Engineer: The target is EutP, an ethanolamine utilization protein from Eubacteriales, possibly just one domain of it, and the binder is a 93-residue minibinder.

Target sequence: MRKKRIMVVGPKGCGKTSLVNKINDYDGPLRRTQDTIYGKHTIDVPSAYIENAWMYKHMIALAQDAWCMVVMVDRSKRAQVYSHGFARAFQCLAVGVISKCDLPSENEEHCVRQLKTIGVQEPYFRISNEEGTGIRELIRYLFELKER

Starting binder: QSIAAVIHRMLNDPDIGKRLSAATGGKLSEEEANGVLVYFYALYLAQEIDDPLPNFFEPPEDASPEHKAERKRILRLAAEYRDVFLNVIRQYQ

Backbone model:
Amino acid sequence: MRKKRIMVVGPKGCGKTSLVNKINDYDGPLRRTQDTIYGKHTIDVPSAYIENAWMYKHMIALAQDAWCMVVMVDRSKRAQVYSHGFARAFQCLAVGVISKCDLPSENEEHCVRQLKTIGVQEPYFRISNEEGTGIRELIRYLFELKER
Amino acid sequence: QSIAAVIHRMLNDPDIGKRLSAATGGKLSEEEANGVLVYFYALYLAQEIDDPLPNFFEPPEDASPEHKAERKRILRLAAEYRDVFLNVIRQYQ
């Protein structure tokens, strides 16, 4: 049975909710009414789960319905909120996203190092929700993975 | 099948925390049992990977003192209940 969703993880304030909304609107507007985790195409993982060891069980279980996992890092911040090897806990393909790329690039190398340390392989997608850059390319790539 | 693969299946069982808690005579809560099982998954997965990446159970660098203390507590519980957990894992093989 085919996996139905893209799981999205990221630190608080990284632009995760905005990206989740754009993914779910890819093939037409949606009305969101009741579900805070499940969208049409997404599993929006609460940002606090990343730091808490026993929440890993819940993330692993949620990932059973995902054909890939988007791992977001926030270019505006230096915080390292992911455990080293975080991506190794999951069997689905991990896709690295560097958000807020409309801001100065001084944190770019840090974001790349963080993604490598997490265990996420290239390509890394650079996006800006404010400017809309990189969003369409990322979404196309994610749905192309579903067809593989 | 590898021990890590068995534990991954267990982590996807919605009742596993209850079962492991019961195996400890109720001395671990379901939440504590889930945390200990995640530790054993990380342990065996790290042994199986031919990649030097660190064990994902290690707290993130910027983890709060509360979350770091949580990881230490889980490690103590894992040591105390090791044989109970390994026995249940064997039943899933």
């Amino acid at each position: 049975m085919r996996k139905k969703r893209i799981m999205v993880v990221g630190p608080k304030g990284c632009g995760k909710t905005s990206l989740v909304n754009k993914i779910n609107d890819y093939d037409g507007p949606l009305r969101r009414t009741q579900d805070t985790i499940y969208g049409k195409h997404t599993i929006d993982v609460p940002s606090a789960y990343i730091e808490n060891a026993w929440m890993y069980k819940h993330m692993i279980a949620l990932a059973q319905d995902a054909w890939c996992m988007v791992v977001m890092v926030d270019r505006s911040k230096r915080a390292q909120v992911y455990s080293h090897g975080f991506a190794r806990a999951f069997q689905c393909l991990a896709v690295g996203v560097i958000s807020k790329c409309d801001l100065p690039s001084e944190n770019e190398e840090h974001c790349v190092r963080q993604l490598k340390t997490i265990g996420v392989q290239e390509p890394y997608f650079r996006i800006s929700n404010e400017e809309g850059t990189g969003i369409r390319e990322l979404i196309r790539y994610l749905f192309e993975l579903k067809e593989r | 099948q590898s021990i890590a693969a068995v534990i991954h299946r267990m982590l996807n069982d919605p009742d596993i925390g209850k079962r492991l808690s019961a195996a400890t005579g109720g001395k671990l809560s379901e939440e504590e049992a889930n945390g200990v099982l995640v530790y054993f998954y990380a342990l065996y997965l790290a042994q199986e990977i031919d990649d030097p990446l660190p064990n994902f159970f290690e707290p993130p660098e910027d983890a709060s003192p509360e979350h770091k203390a949580e990881r230490k507590r889980i490690l103590r519980l894992a040591a105390e209940y090791r044989d109970v957990f390994l026995n249940v894992i064997r039943q899933y093989q």

What does the site look like?

Analyst: It includes a helical stretch of the target from I50 to Q64, a loop from R78 to G85, and nearby R88, A89 and Q91. The binder meets it with helices 1, 3 and 4 and the long loop between the last two. Every structure and effect here is a computed prediction, with no binding measurements behind it.

Engineer: True or false: with F to I at position 56, the binder no longer binds as well as the starting design.

Analyst: True, it is predicted to bind less well. The binder's loop residue F56 lies against the target's Y56, G85 and A89, and its backbone hydrogen-bonds to target S83. Isoleucine keeps that bond and the A89 contact but loses the rest. A shorter, branched side chain probably cannot cover the surface that the flat ring does. The starting design remains the incumbent, the best so far.

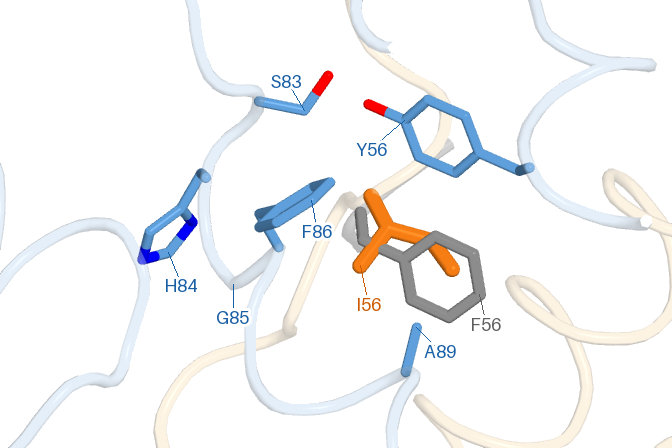
F to I at binder position 56, with the old side chain gray, the new one orange, and target residues including Y56, G85 and A89 blue. Each close-up shows one of several predicted models, with close polar atoms joined by dashes; the description keeps to bonds found in a majority of the models.

Engineer: Does R to A at position 71 favour or disfavour binding?

Analyst: It disfavours binding in the prediction. R71, in binder helix 4, rests against target A53, which alanine only grazes. Other binder residues pick up contacts with target A53 and W54, yet the candidate still falls behind. A larger side chain may help support this part of the interface.

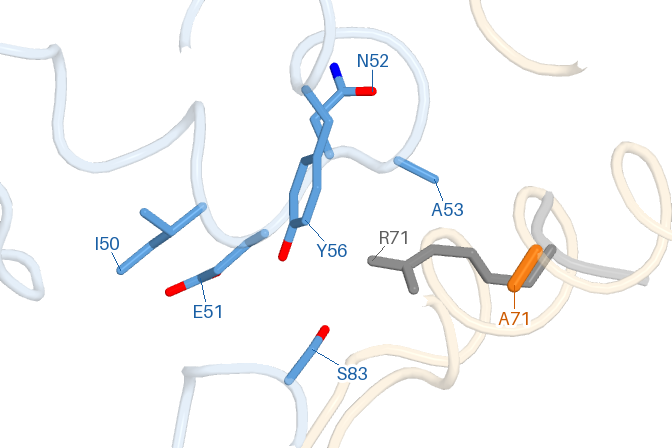
R to A at binder position 71, near target N52, A53 and S83.

Engineer: If the binder carried P to D at position 60, would binding get stronger?

Analyst: No, it is expected to weaken instead. The binder's loop proline sits against target V81 and Y82, whereas aspartate turns to target H84 and hydrogen-bonds with it. The backbone bond from binder F56 to target S83 also disappears. I infer that this short polar side chain pulls the loop out of its fit.

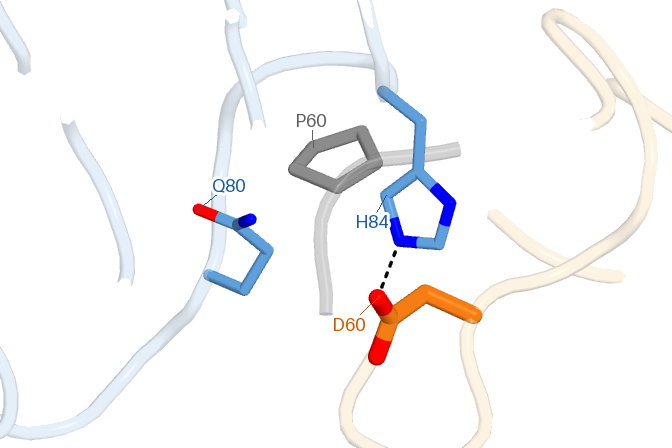
P to D at binder position 60, with the old binder laid onto the new pose beside target Q80 and H84.

Engineer: Does I to V at position 74 leave binding intact?

Analyst: Yes, predicted binding is essentially untouched. Isoleucine in binder helix 4 only brushes target A53, and valine lies against target W54. Either hydrophobic side chain seems adequate here. With no clear gain, the incumbent stays.

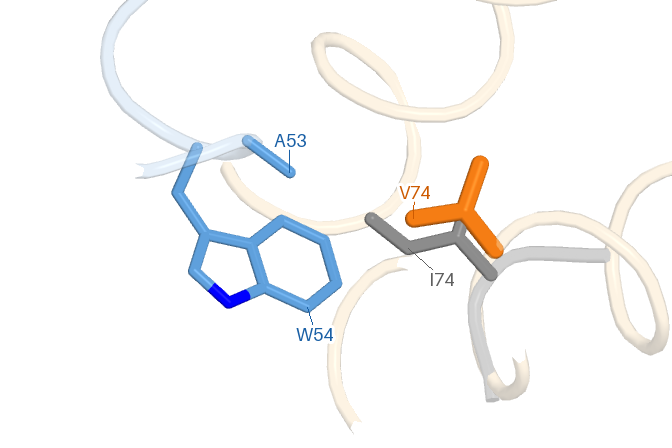
I to V at binder position 74, beside target A53 and W54.

Engineer: True or false: with F to M at position 56, the binder falls short of the incumbent.

Analyst: True, the modelled binding is weaker. Methionine reaches target Y56 and A89 and keeps the backbone bond to S83, but loses G85. Binder F57 and E70 also lose a contact and a hydrogen bond, respectively, with target A53. Since isoleucine falls short too, being hydrophobic is apparently not enough, and the broad, rigid ring probably matters.

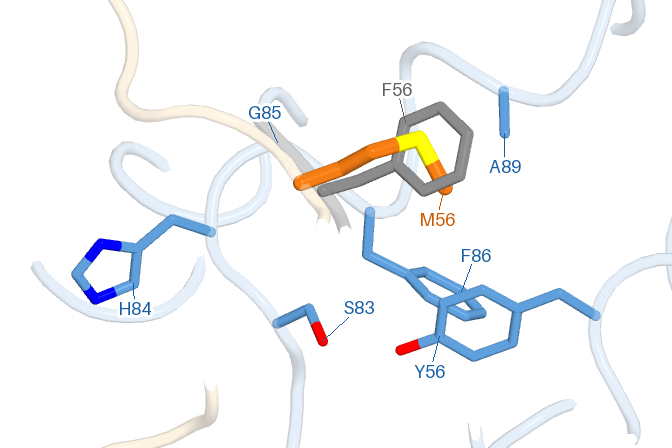
F to M at binder position 56, among target Y56, S83, G85 and A89.

Engineer: Comment on whether H to N at position 67 favours or disfavours binding.

Analyst: It is predicted to do neither. Histidine in binder helix 4 leans on target E51, while asparagine hydrogen-bonds to that residue's backbone. Binder R71 gains a bond to target S83, and binder E70 loses its bond to the backbone of target A53. These polar exchanges seem to balance, and histidine stays.

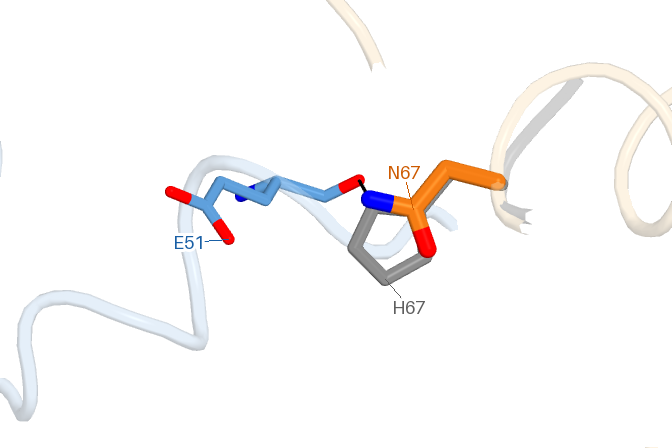
H to N at binder position 67, next to target E51.

Engineer: Would E to D at position 32 make binding stronger?

Analyst: No, computed binding stays about the same. Neither residue, in binder helix 3, makes a persistent contact with the target in this comparison. The mutation keeps the charge and shortens a side chain that seems to contribute little, so it is not adopted.

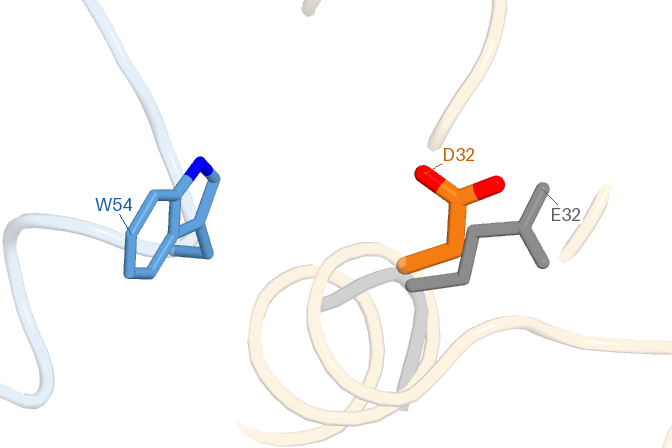
E to D at binder position 32, with target W54.

Engineer: Does P to A at position 60 leave binding intact?

Analyst: Yes, and it is predicted to improve it. Alanine touches target V81 and Y82 just as proline does. Elsewhere, binder E32 gains contact with target W54, while binder F57 loses target A53 and binder L11 loses its backbone bond to target K57. Those shifts do not explain the gain. Possibly removing proline's ring lets the loop settle more comfortably. This candidate becomes the incumbent, and A60 is carried forward.

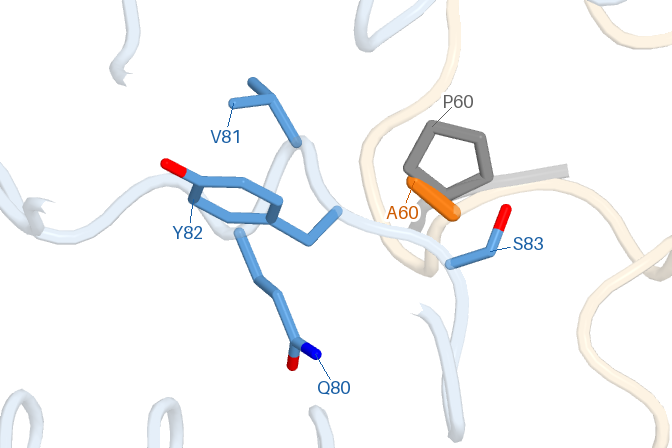
P to A at binder position 60, against target V81 and Y82.

Engineer: True or false: with L to Y at position 45, the binder no longer matches the new incumbent.

Analyst: True, and the predicted drop is large. L45, in binder helix 3, lies against target R88, whose long stem can offer a nonpolar surface. Tyrosine keeps that contact and reaches target Q91 as well, so lost contacts are not the explanation. The ring may be too bulky for the space.

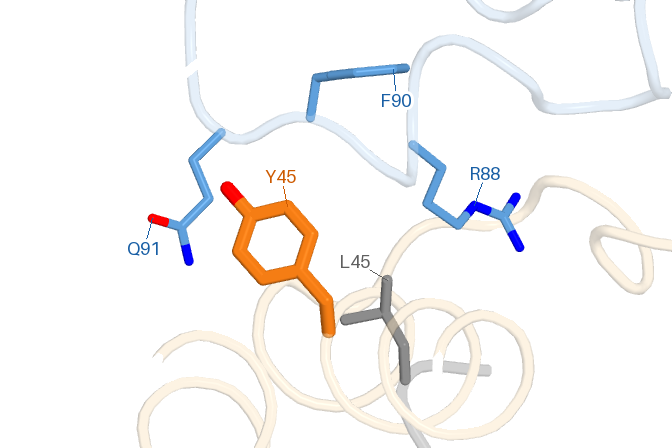
L to Y at binder position 45, near target R88, F90 and Q91.

Engineer: Is L to T at position 45 favourable or unfavourable?

Analyst: Unfavourable in the prediction, though less so than tyrosine. Threonine is shorter and more polar than leucine and hardly reaches target R88. A new bond from binder R71 to the backbone of target E51 does not make up the difference. Together, these mutations suggest that the position suits a medium-sized hydrophobic side chain, so leucine stays.

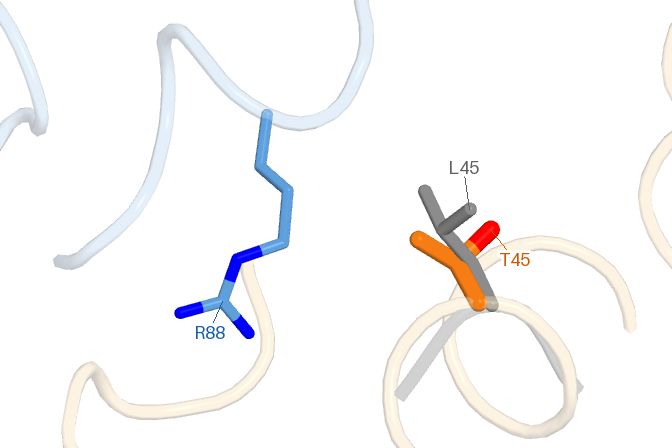
L to T at binder position 45, beside target R88.

Engineer: If the binder carried E to F at position 70, would it bind more strongly?

Analyst: No, it is expected to bind far more weakly. E70, in binder helix 4, hydrogen-bonds to the backbone of target A53 and lies against W54. Phenylalanine still touches the tryptophan but cannot make that bond, and binder E32 and I74 both lose contact with it. The ring probably costs a polar anchor and crowds its neighbours. The lost bond alone seems insufficient, since the candidate with asparagine at 67 loses it without apparent harm.

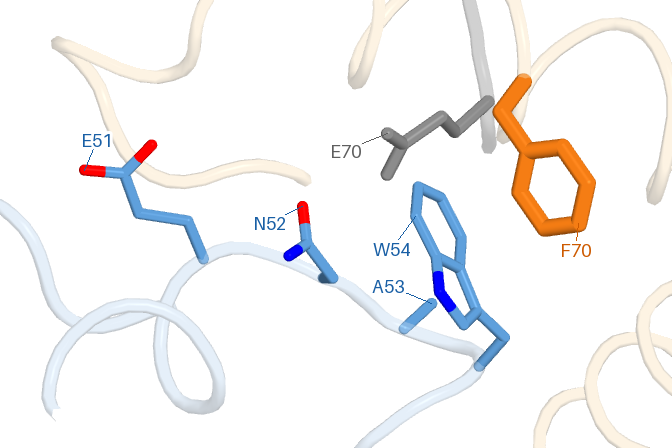
E to F at binder position 70, facing target N52, A53 and W54.

Engineer: Does binding hold up with R to Y at position 71?

Analyst: Yes, and the prediction improves. In the incumbent, arginine touches target A53 and hydrogen-bonds to S83. Tyrosine gives up that bond and only skims A53, but binder F57 and H67 now both meet that target residue. Alanine at 71 also makes little contact and fares worse, so tyrosine's bulk may help indirectly, by positioning its neighbours. This candidate is the new incumbent, carrying A60 and Y71.

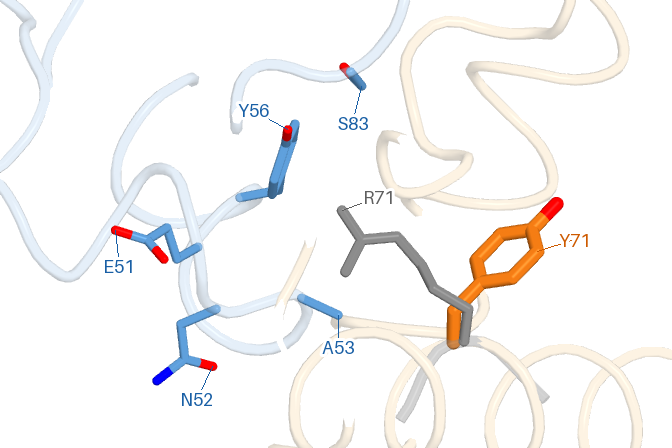
R to Y at binder position 71, near target A53, Y56 and S83.

Engineer: True or false: with E to D at position 31, the binder binds less well than the incumbent.

Analyst: False, it is predicted to bind about as well. Glutamate in binder helix 3 rests against target W54, and the shorter aspartate scarcely reaches it. That contact appears to be worth little, and the incumbent is unchanged.

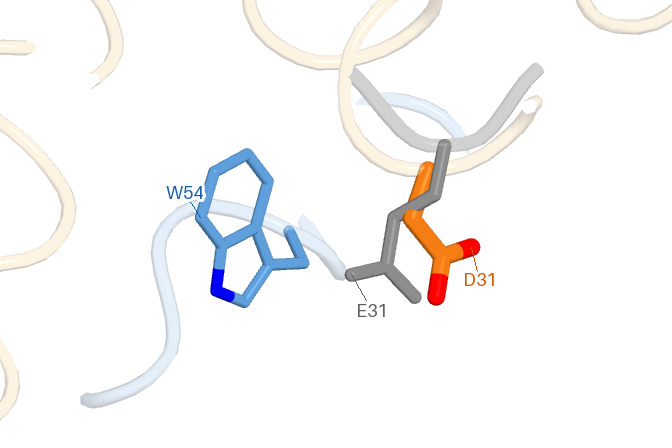
E to D at binder position 31, beside target W54.

Engineer: Does E to Q at position 31 help or hinder binding?

Analyst: Neither, as modelled. Glutamine keeps the length and the contact with target W54 while removing the charge. Taken with aspartate, this suggests that neither exact length nor negative charge is critical here. Glutamate stays.

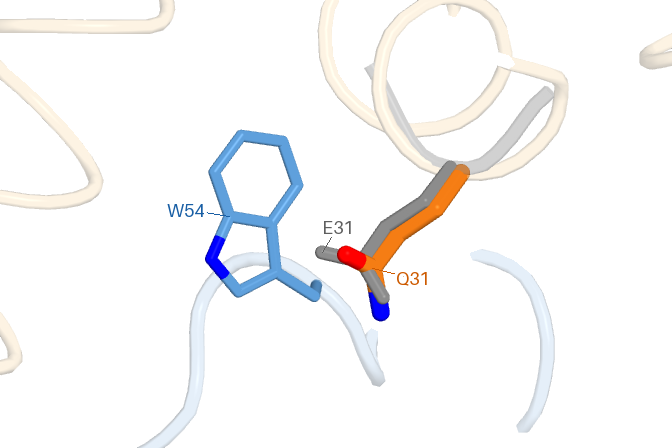
E to Q at binder position 31, against target W54.

Engineer: Would R to E at position 73 strengthen binding?

Analyst: No, it is expected to stay about the same. Both side chains, in binder helix 4, lie against target W54, and binder I74 adds a contact with target A53. Since reversing the charge matters so little, the contact probably uses the carbon stem that both residues have. The incumbent keeps arginine.

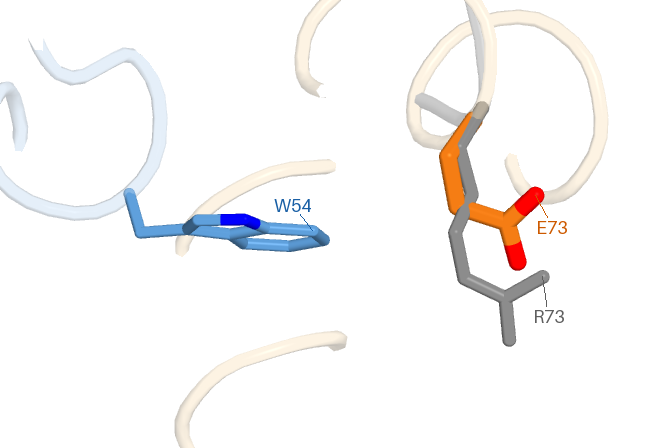
R to E at binder position 73, alongside target W54.

Engineer: Does G to I at position 35 leave binding intact?

Analyst: No, it severely impairs predicted binding. Glycine in binder helix 3 just grazes target W54, while isoleucine presses against both A53 and W54. New contacts appear elsewhere too, but binder E32 loses target W54, binder F57 loses target Y56, and binder D62 loses its bond to the backbone of target Q80. The added bulk likely acts as a wedge where glycine allows a close approach.

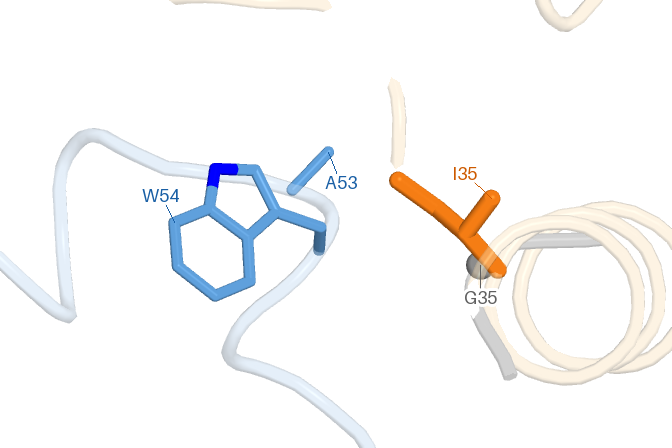
G to I at binder position 35, facing target A53 and W54.

Engineer: True or false: with A to E at position 60, the binder no longer binds as well as the incumbent.

Analyst: False, predicted binding is about equal. Alanine touches target V81, whereas glutamate lies against S83 and hydrogen-bonds to the backbone of H84. Binder Y41 gains a bond to the backbone of target A89, and binder D62 loses its bond to target Q80. So negative charge alone is unlikely to explain aspartate's poorer showing, and glutamate's extra reach may be easier for the loop to accommodate. Alanine stays.

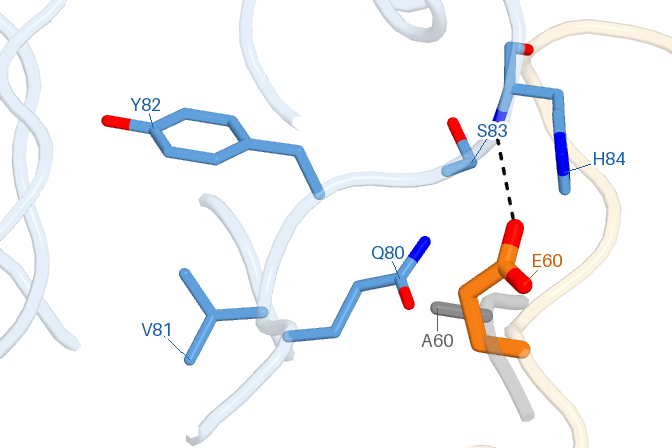
A to E at binder position 60, along the target loop from Q80 to H84.

Engineer: Which design comes out best overall?

Analyst: The one with P to A at position 60 and R to Y at position 71. It is predicted to bind better than the start, with a confidently modelled interface.

Final binder: QSIAAVIHRMLNDPDIGKRLSAATGGKLSEEEANGVLVYFYALYLAQEIDDPLPNFFEPAEDASPEHKAEYKRILRLAAEYRDVFLNVIRQYQ

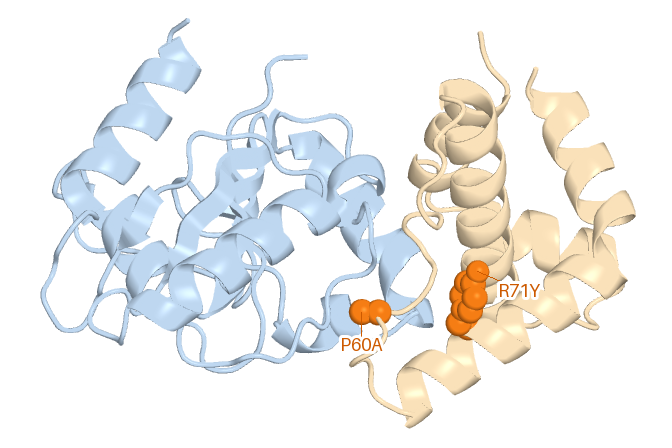
The whole final complex, with the target pale blue, the binder pale orange, and the side chains that differ from the start as orange spheres.

Engineer: What does this target want from a binder?

Analyst: The predictions favour an aromatic ring at binder position 56 against target Y56 and A89, a medium-sized hydrophobic residue at 45 against target R88, and glutamate at 70 bonding to the backbone of target A53. They favour glycine at 35, alanine or glutamate at 60, and tyrosine at 71. Binder positions 31, 32, 67, 73 and 74 tolerate the mutations tried.

The modelled interface also includes binder L11, V38 and Y41 against the target surface around K57 and I60, a hydrogen bond from binder N12 to target Q64, and a salt bridge from binder D51 to target R88, though no mutation tests them.

The predictions argue against trading the ring at 56 for an aliphatic chain, cutting back 45 or 71, or placing aspartate at 60. Above all, they disfavour added bulk at 35, 45 and 70, even when it brings new contacts.